# VHH against a flavodoxin-like protein from *Pseudoramibacter alactolyticus*

The target is a flavodoxin-like domain-containing protein from the bacterium *Pseudoramibacter alactolyticus*; the sequence used may be one domain of it. Flavodoxin-like folds are best known from proteins that bind flavin cofactors.

Target sequence: MSVIALYISSVTGNTRQVADAIRKDLFPAYEVIVCDSRSPAAYPKADLCLLCFWCRRATLDPNSQKVLHLYRRQPFLAIGTMGGHPNSAYGERVRENVRQAVDANNRCQGIFLCRGKIPEARTEYRRALPKDHRLYLDDAGYARHLSSRSHPDAADLTHAVAFVRNALRRLDL

The site combines three kinds of surface. Strand residues V3, E31, V32, I33 and V34 form its middle, helix residues R23 and K24 add positive charge, and loop residues F27, P28, A42 and P44 supply more greasy surface. E31 is the one acidic residue among them.

The binder is a nanobody (VHH) of 113 residues. Numbers count straight along each chain and do not follow an antibody numbering scheme.

Starting binder sequence: DVQLQASGGGSVQAGGSLRLSCVASQNISRMNLVGWYRQVPGSQRERVALIQGDMIYYAGSVEGRFTISRDNAKNSIYLQMNNLKPEDSAVYYCRAYLRDFYWGQGTQVTVSS

Here is the predicted structure of the unmutated complex.
């Protein structure tokens, strides 16, 4: 029976929703060890690591980055949530940065991105800034924030599960 | 290091009940996975019942007859086996994960027809 280490880094719950859908789909066919990326003191021996991260500054969140330093030559799948659109120029920059981060010491087996909810407090904060502030949220940005509120949705979760299943089949796990 | 001590096996007639216990040497409140496996000589160990987080699994052959539970205060994992059948005869092993995987020693269950 293959062992999967599922690392979760989540602040607002977006990443946890995706990770939970994957965990439930893998049970009971796989032994899944759930790991909190904030406290990676003990590392399971696993056939595959699933790194569930949230995007920060076009790359992995800091706790997810720390997990990559705990392994060498380890197969990883990177599964991320982001406020913006995965099929955008920004999404491609995220994929490239994440691949480079994983491949520095490990083996990236694939990268999945989906949208997650941008908290209302962040929207309100940015919207209240002066219009000449670099973080000011203009009308187009505000619309993007509002459209994020329903994410991750059922389709996002279904696609994340399919991504993992396809990778496991390809890896013969 | 975690040690798992399994007990409660024995001989029983078909239709009878047994309760297996597995006591851990350390606090089990943080154990992600606990469960029971069984093995008939010449076969691989098969999963009987698992608890993983909020999810419970039963093998199809035991569903509705067996109940897995845990008592964190007693560091114990249980398997209540009701309406036992001759095909339930096996060595039963408890398993737990706490930073590593651990097995209990087996306890024999024998069901006579």
């Amino acid at each position: 029976m293959s062992v999967i280490a599922l690392y979760i880094s989540s602040v607002t719950g977006n990443t946890r929703q995706v990770a939970d859908a994957i965990r439930k789909d893998l049970f009971p066919a796989y032994e899944v060890i759930v790991c909190d990326s904030r406290s990676p003191a003990a590392y399971p021996k696993a056939d595959l690591c699933l790194l569930c991260f949230w995007c920060r500054r076009a790359t992995l969140d800091p706790n997810s980055q720390k997990v990559l330093h705990l392994y060498r030559r380890q197969p990883f799948l990177a599964i991320g949530t982001m406020g913006g659109h995965p099929n955008s120029a920004y999404g491609e920059r995220v994929r490239e940065n994440v691949r480079q981060a994983v491949d520095a010491n490990n083996r990236c087996q694939g990268i999945f991105l989906c949208r997650g909810k941008i908290p209302e407090a962040r929207t309100e904060y940015r919207r209240a800034l002066p219009k000449d502030h670099r973080l000011y949220l203009d009308d187009a940005g505000y619309a993007r924030h509002l459209s994020s509120r329903s994410h991750p949705d059922a389709a996002d979760l279904t696609h994340a599960v399919a991504f993992v299943r396809n990778a496991l089949r390809r890896l013969d796990l | 290091d975690v040690q798992l001590q399994a007990s409660g096996g024995g001989s029983v007639q078909a239709g009878g009940s047994l309760r297996l216990s597995c006591v851990a040497s350390q606090n089990i409140s943080r154990m992600n996975l606990v469960g029971w496996y069984r093995q008939v000589p010449g076969s691989q160990r098969e999963r009987v019942a698992l608890i993983q987080g909020d999810m419970i699994y039963y093998a199809g052959s035991v569903e509705g007859r067996f109940t897995i539970s845990r008592d964190n205060a007693k560091n114990s994992i249980y398997l209540q086996m009701n309406n036992l059948k001759p095909e339930d005869s096996a060595v039963y092993y408890c398993r737990a994960y706490l930073r590593d995987f651990y097995w209990g020693q087996g306890t024999q269950v024998t069901v006579s027809s």

In the starting model, all three CDRs and two framework residues touch the target. Binder R95 forms a salt bridge with target E31, and binder D54 forms one with target R23. Binder Y57 and M55 cover target F27, while binder F101 and Y97 sit against the strands. Each mutant below is compared with the reference, meaning the best design so far, which at first is this starting binder. All structures and all effects on binding come from computation on the modelled interfaces; none has been measured in the laboratory.

## Q52N

The first mutant shortens a CDR2 side chain, Q52->N, and is predicted to weaken binding. The reference stays the starting binder. There, Q52 packs against target F27 and V32 and hydrogen-bonds to the backbone of V32. Asparagine carries the same amide group on a shorter chain, but the mutant's modelled placement is too uncertain to show which contacts survive. The cause therefore stays open.

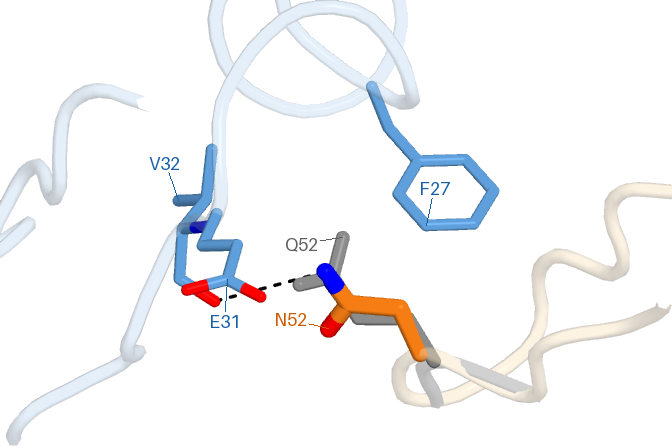
Q52N in close-up, with the old side chain in gray, the new one in orange and target residues F27, E31 and V32 in blue. Each close-up shows one of several predicted models, with close polar atoms joined by dashes; a bond that most other predictions lack is treated as absent in the text.

## Y57N

Y57->N, also in CDR2, replaces an aromatic residue with a small polar one. Computed binding goes down, and the reference is unchanged. Y57 lies against target F27 and P28, a greasy pair in a loop. No reliable placement comes out for the mutant, so its contacts cannot be read. A likely reason for the loss is that asparagine has no ring to offer this hydrophobic surface.

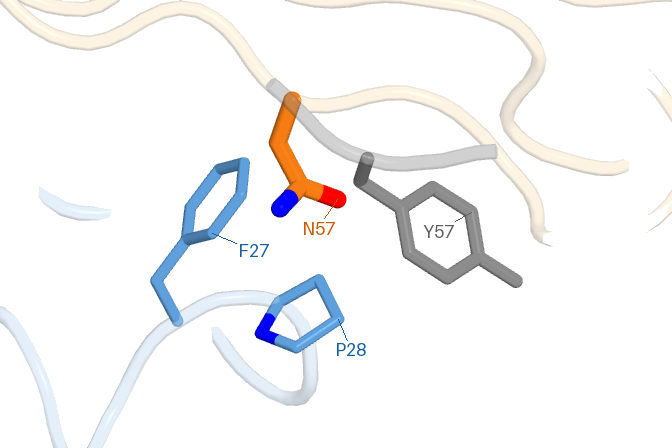
Y57N in close-up, with target residues F27 and P28.

## Q52Y

This mutant returns to position 52 with a large aromatic side chain, Q52->Y. It is predicted to bind less well than the reference, which remains the starting binder. The original glutamine combines packing on target F27 and V32 with a hydrogen bond to the V32 backbone. How tyrosine sits is not resolved with any confidence. Its bulk may fit poorly in a place held by a slimmer amide, but no contacts are available to test that idea.

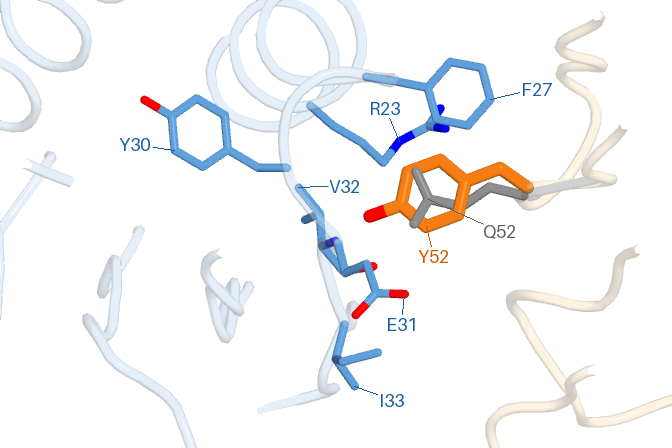
Q52Y laid onto the earlier design's pose, with target residues R23, F27, Y30, E31, V32 and I33.

## N32Q

N32->Q lengthens an amide side chain in CDR1 and is predicted to strengthen binding. The mutant becomes the new reference. N32 makes a single contact, a hydrogen bond to the backbone of target V34. Q32 keeps that bond and also packs against target I33 and V34. The probable benefit is reach: the longer chain covers hydrophobic strand surface without giving up the polar contact.

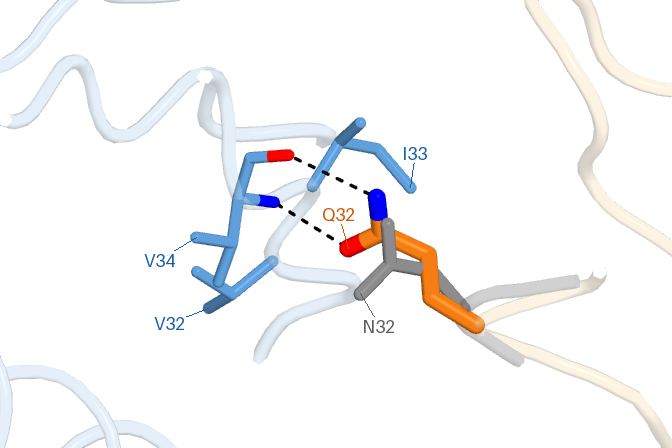
N32Q in close-up, with target residues V32, I33 and V34.

## R99K

In CDR3, R99->K swaps one positively charged residue for another. Computed binding stays about the same, and the N32Q design remains the reference. Arginine and lysine both pack against target A42, a small loop residue, and neither finds an acidic partner there. Similar charge and an unchanged contact fit a neutral result.

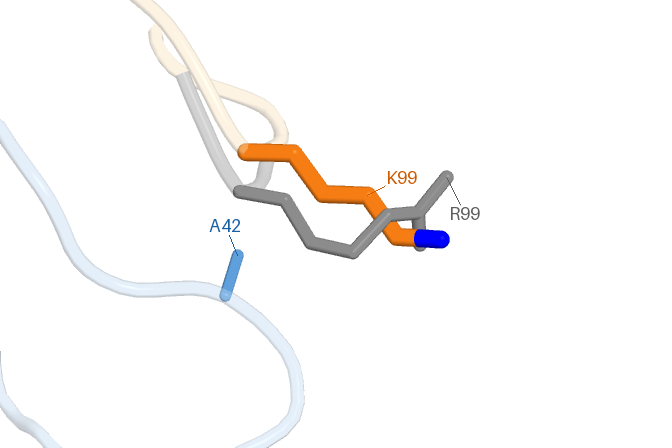
R99K in close-up, with target residue A42.

## M55L

M55->L exchanges one hydrophobic CDR2 side chain for another. Predicted binding improves, and the reference now carries N32Q + M55L. M55 packs against target R23, K24 and F27; L55 keeps K24 and F27 but loses R23. The contact list is shorter, so it does not explain the gain. What can be said is that the position stays hydrophobic and still covers F27.

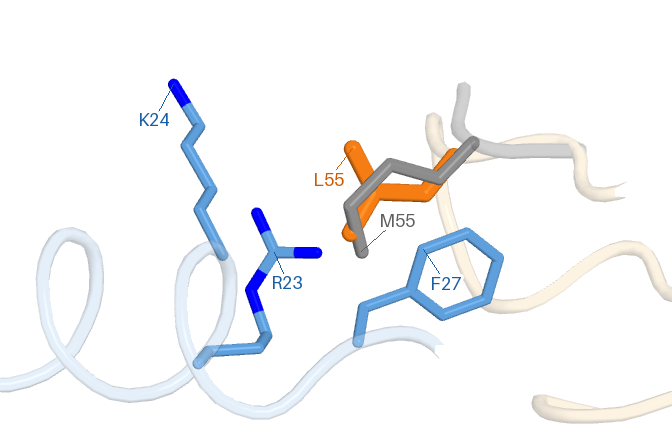
M55L in close-up, with target residues R23, K24 and F27.

## L55Q

The same position now turns polar, L55->Q, and computed binding drops by a wide margin. The reference keeps L55. On paper the mutant gains contacts: Q55 hydrogen-bonds to target R23 and to the backbone of K24, and it still packs against K24 and F27. Binder R47 also reaches target M1. These additions do not rescue the prediction. One plausible reason is that a polar amide is a poor substitute for a greasy side chain next to F27, and the new hydrogen bonds do not make up for it.

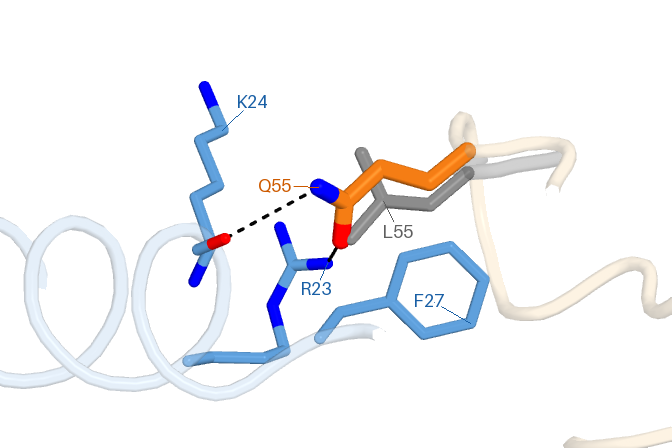
L55Q in close-up, with target residues R23, K24 and F27.

## Q52F

Q52->F places a purely hydrophobic ring at position 52, and the predicted loss of binding is large. The reference still has Q52. Phenylalanine packs more widely than glutamine, touching target R23, F27, V32 and V34, and binder R47 picks up target M1. What disappears is the hydrogen bond to the backbone of V32, which phenylalanine's side chain cannot form. That loss is a reasonable candidate for the cause, since packing alone has clearly increased.

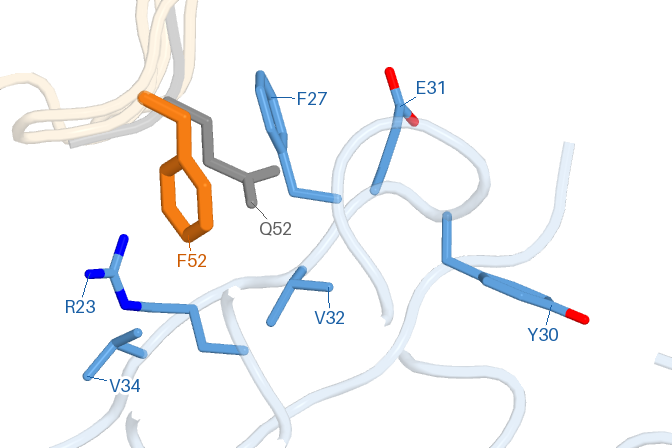
Q52F in close-up, with target residues R23, F27, Y30, E31, V32 and V34.

## Y97R

Y97->R replaces an aromatic CDR3 residue with a charged one. The mutant is predicted to bind more weakly, and the reference does not change. In the reference, Y97 packs against target I33, and R97 still does. Elsewhere, binder F101 loses its contact with target V3. An arginine probably suits the hydrophobic I33 less well than a tyrosine ring, with no acidic contact recorded to repay its charge.

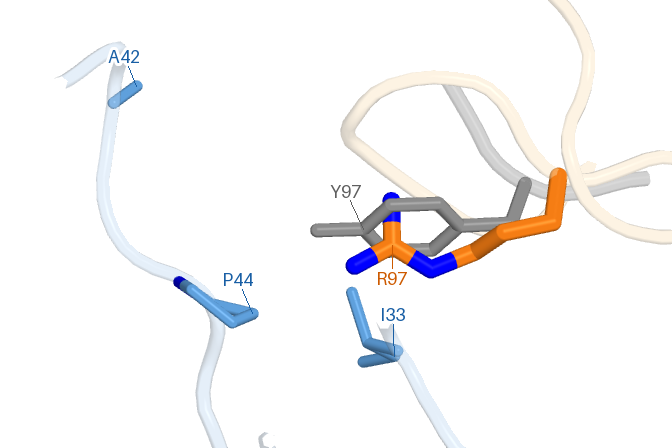
Y97R in close-up, with target residues I33, A42 and P44.

## L50N

L50->N puts a polar residue in place of a hydrophobic one at the start of CDR2, and computed binding goes down. L50 stays in the reference, where it packs against target F27. N50 makes only marginal contact with target F27 and E31. Around it, binder Q52 no longer packs on V32 and binder F101 no longer packs on E31, although binder R47 gains M1. The simplest reading is that asparagine gives F27 too little hydrophobic cover.

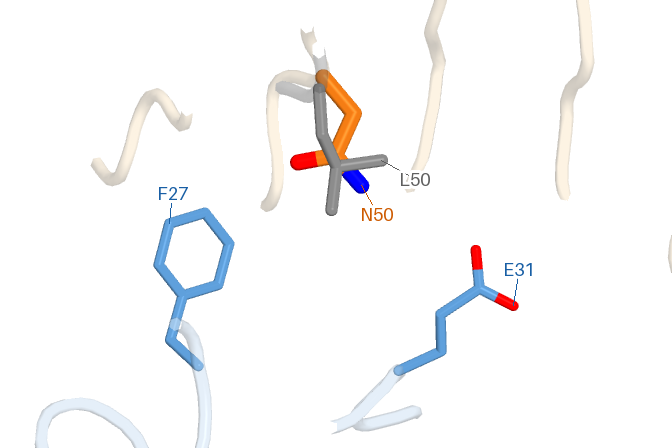
L50N in close-up, with target residues F27 and E31.

## Q52N, in the current reference

Q52->N is now made in the N32Q + M55L background, and here it is predicted to strengthen binding, the reverse of its effect in the starting binder. The reference becomes N32Q + M55L + Q52N. N52 keeps the hydrogen bond to the backbone of target V32 and the packing on F27, but drops the packing on V32. Nearby, binder R47 gains a salt bridge with target E31 and binder L50 packs on E31, while binder F101 loses its own contact with that residue. The new salt bridge may help. Why the mutation changes sign is not clear: the two backgrounds differ by both N32Q and M55L, and the earlier mutant has no dependable contacts for comparison.

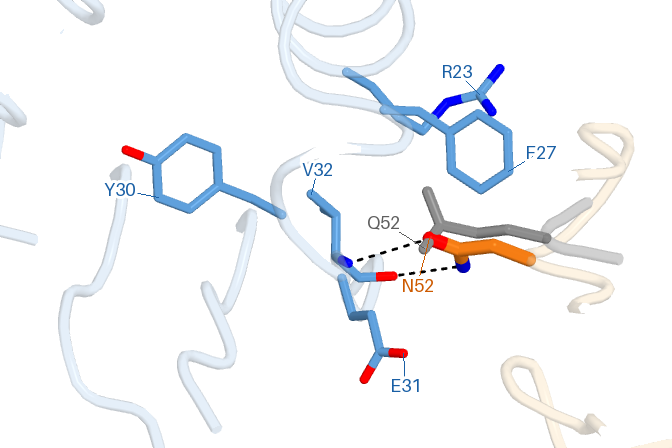
Q52N in the later background, with target residues R23, F27, Y30, E31 and V32.

## Q32N

Q32->N restores the starting residue in CDR1, and computed binding falls sharply. The reference keeps Q32, with its packing on target I33 and V34 and its hydrogen bond to the V34 backbone. The mutant has no trustworthy placement, so the lost contacts cannot be listed. The result does agree with the earlier N32Q mutant: at this position the longer amide is favored in both backgrounds, probably because it reaches more of the strand.

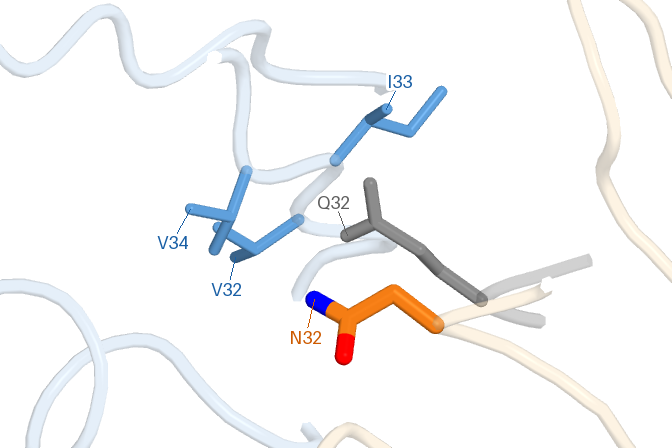
Q32N in close-up, with target residues V32, I33 and V34.

## N52Y

With N52->Y, tyrosine is tried again at position 52, and the mutant is predicted to bind much more weakly. N52 is retained. In the reference it packs against target F27 and hydrogen-bonds to the backbone of V32; the model gives no dependable picture of what Y52 does instead. Tyrosine is now unfavorable in two backgrounds, and phenylalanine was unfavorable too, which suggests that a bulky aromatic does not suit this spot.

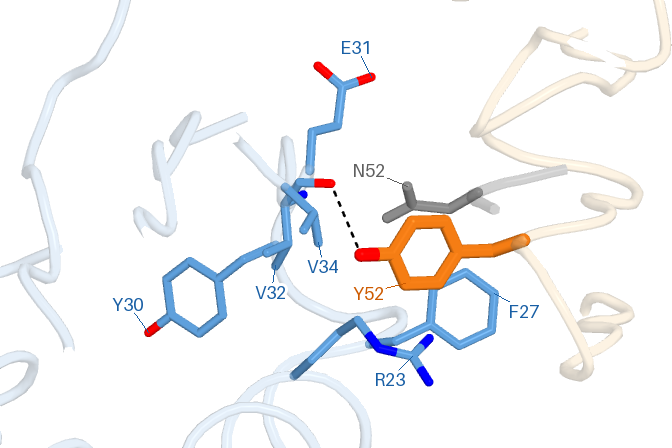
N52Y in close-up, with target residues R23, F27, Y30, E31, V32 and V34.

## R95T

R95->T removes a positive charge from CDR3, at a large predicted cost to binding. The reference retains R95, which forms a salt bridge with target E31. T95 is short and uncharged, and it holds no lasting contact with the target. Loss of the charge pair with the site's acidic residue is the likely explanation.

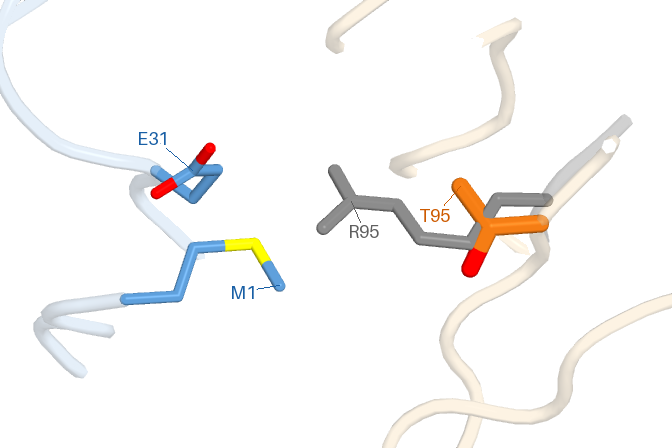
R95T in close-up, with target residues M1 and E31.

## V34I

V34->I adds a little hydrophobic bulk in CDR1, and predicted binding improves. The reference now carries N32Q + M55L + Q52N + V34I. Neither valine nor isoleucine at binder position 34 holds a steady contact with the target, so any effect must be indirect. Binder F101 gains packing on target I33, but binder L33 loses its contact with I33, R47 loses its salt bridge with E31, and L50 loses its packing on E31. That balance does not account for the improvement.

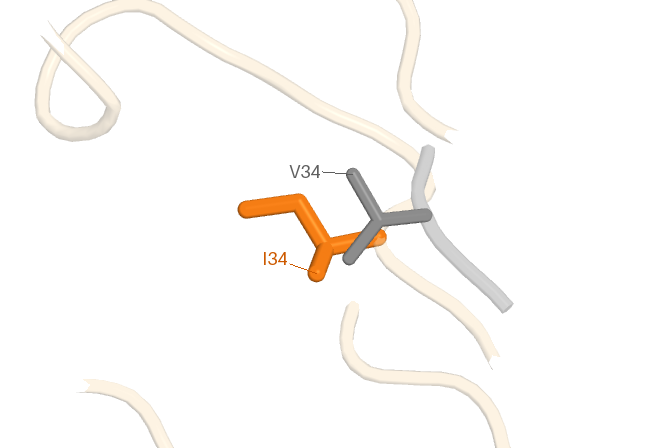
V34I in close-up; no target residue lies close enough to be drawn.

## Y57I

Y57->I trades the CDR2 ring for an aliphatic side chain, and computed binding falls by a large amount. The reference keeps Y57. Isoleucine still packs against target F27 and P28, and binder D54 gains a salt bridge with target K24. However, binder N52 loses its hydrogen bond to the V32 backbone and F101 loses V3. As with Y57N, the missing aromatic ring is a plausible cause: hydrophobic contact with F27 and P28 persists here, yet it is not enough.

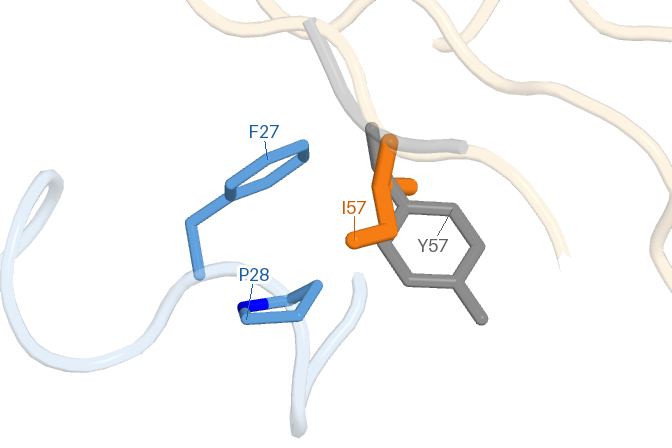
Y57I in close-up, with target residues F27 and P28.

## Final design

The overall best design is the reference with N32Q + M55L + Q52N + V34I. It is predicted to bind far better than the starting binder, and its modelled interface is confident.

Final binder sequence: DVQLQASGGGSVQAGGSLRLSCVASQNISRMQLIGWYRQVPGSQRERVALINGDLIYYAGSVEGRFTISRDNAKNSIYLQMNNLKPEDSAVYYCRAYLRDFYWGQGTQVTVSS

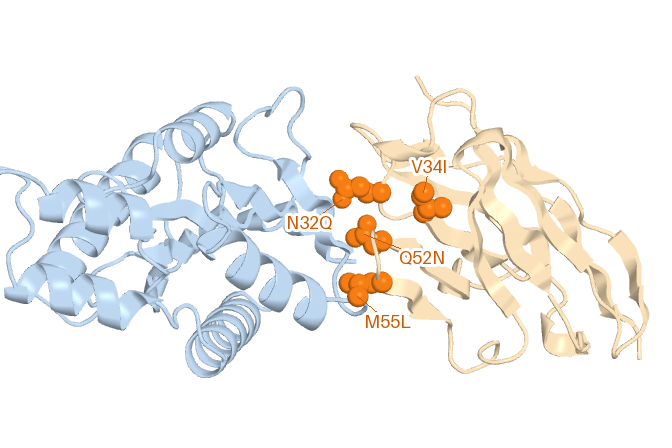
The whole final complex, with the target in pale blue, the binder in pale orange and the side chains that differ from the start as orange spheres.

## What this target wants from a binder

The predictions favor a greasy, partly aromatic cover over target F27 and P28. Binder Y57 should stay aromatic, since both asparagine and isoleucine do worse. Positions 50 and 55 call for hydrophobic side chains: a polar residue is unfavorable at each, and leucine is the best tried at 55.

Along the strands, the favored side chains pair polar contacts with modest size. Glutamine at 32 beats asparagine in two backgrounds, bonding to the V34 backbone while packing on I33 and V34. At 52, a slim amide that can bond to the V32 backbone is preferred over tyrosine or phenylalanine. The choice between glutamine and asparagine there depends on the rest of the binder, for reasons the contacts do not reveal.

In CDR3, a positive charge at 95 to meet target E31 appears important, and tyrosine at 97 is preferred to arginine against I33. Position 99 tolerates either arginine or lysine beside A42. Binder D54, which pairs with target R23, and F101, which packs on V3 and I33, look useful in the models but were never mutated, so their importance is untested.

The main things to avoid are polar replacements around F27, bulky aromatics at 52 and loss of the charge facing E31. Counting contacts is also a poor guide here: L55Q and Q52F both gain contacts and are predicted to bind much worse, while V34I helps without touching the target at all.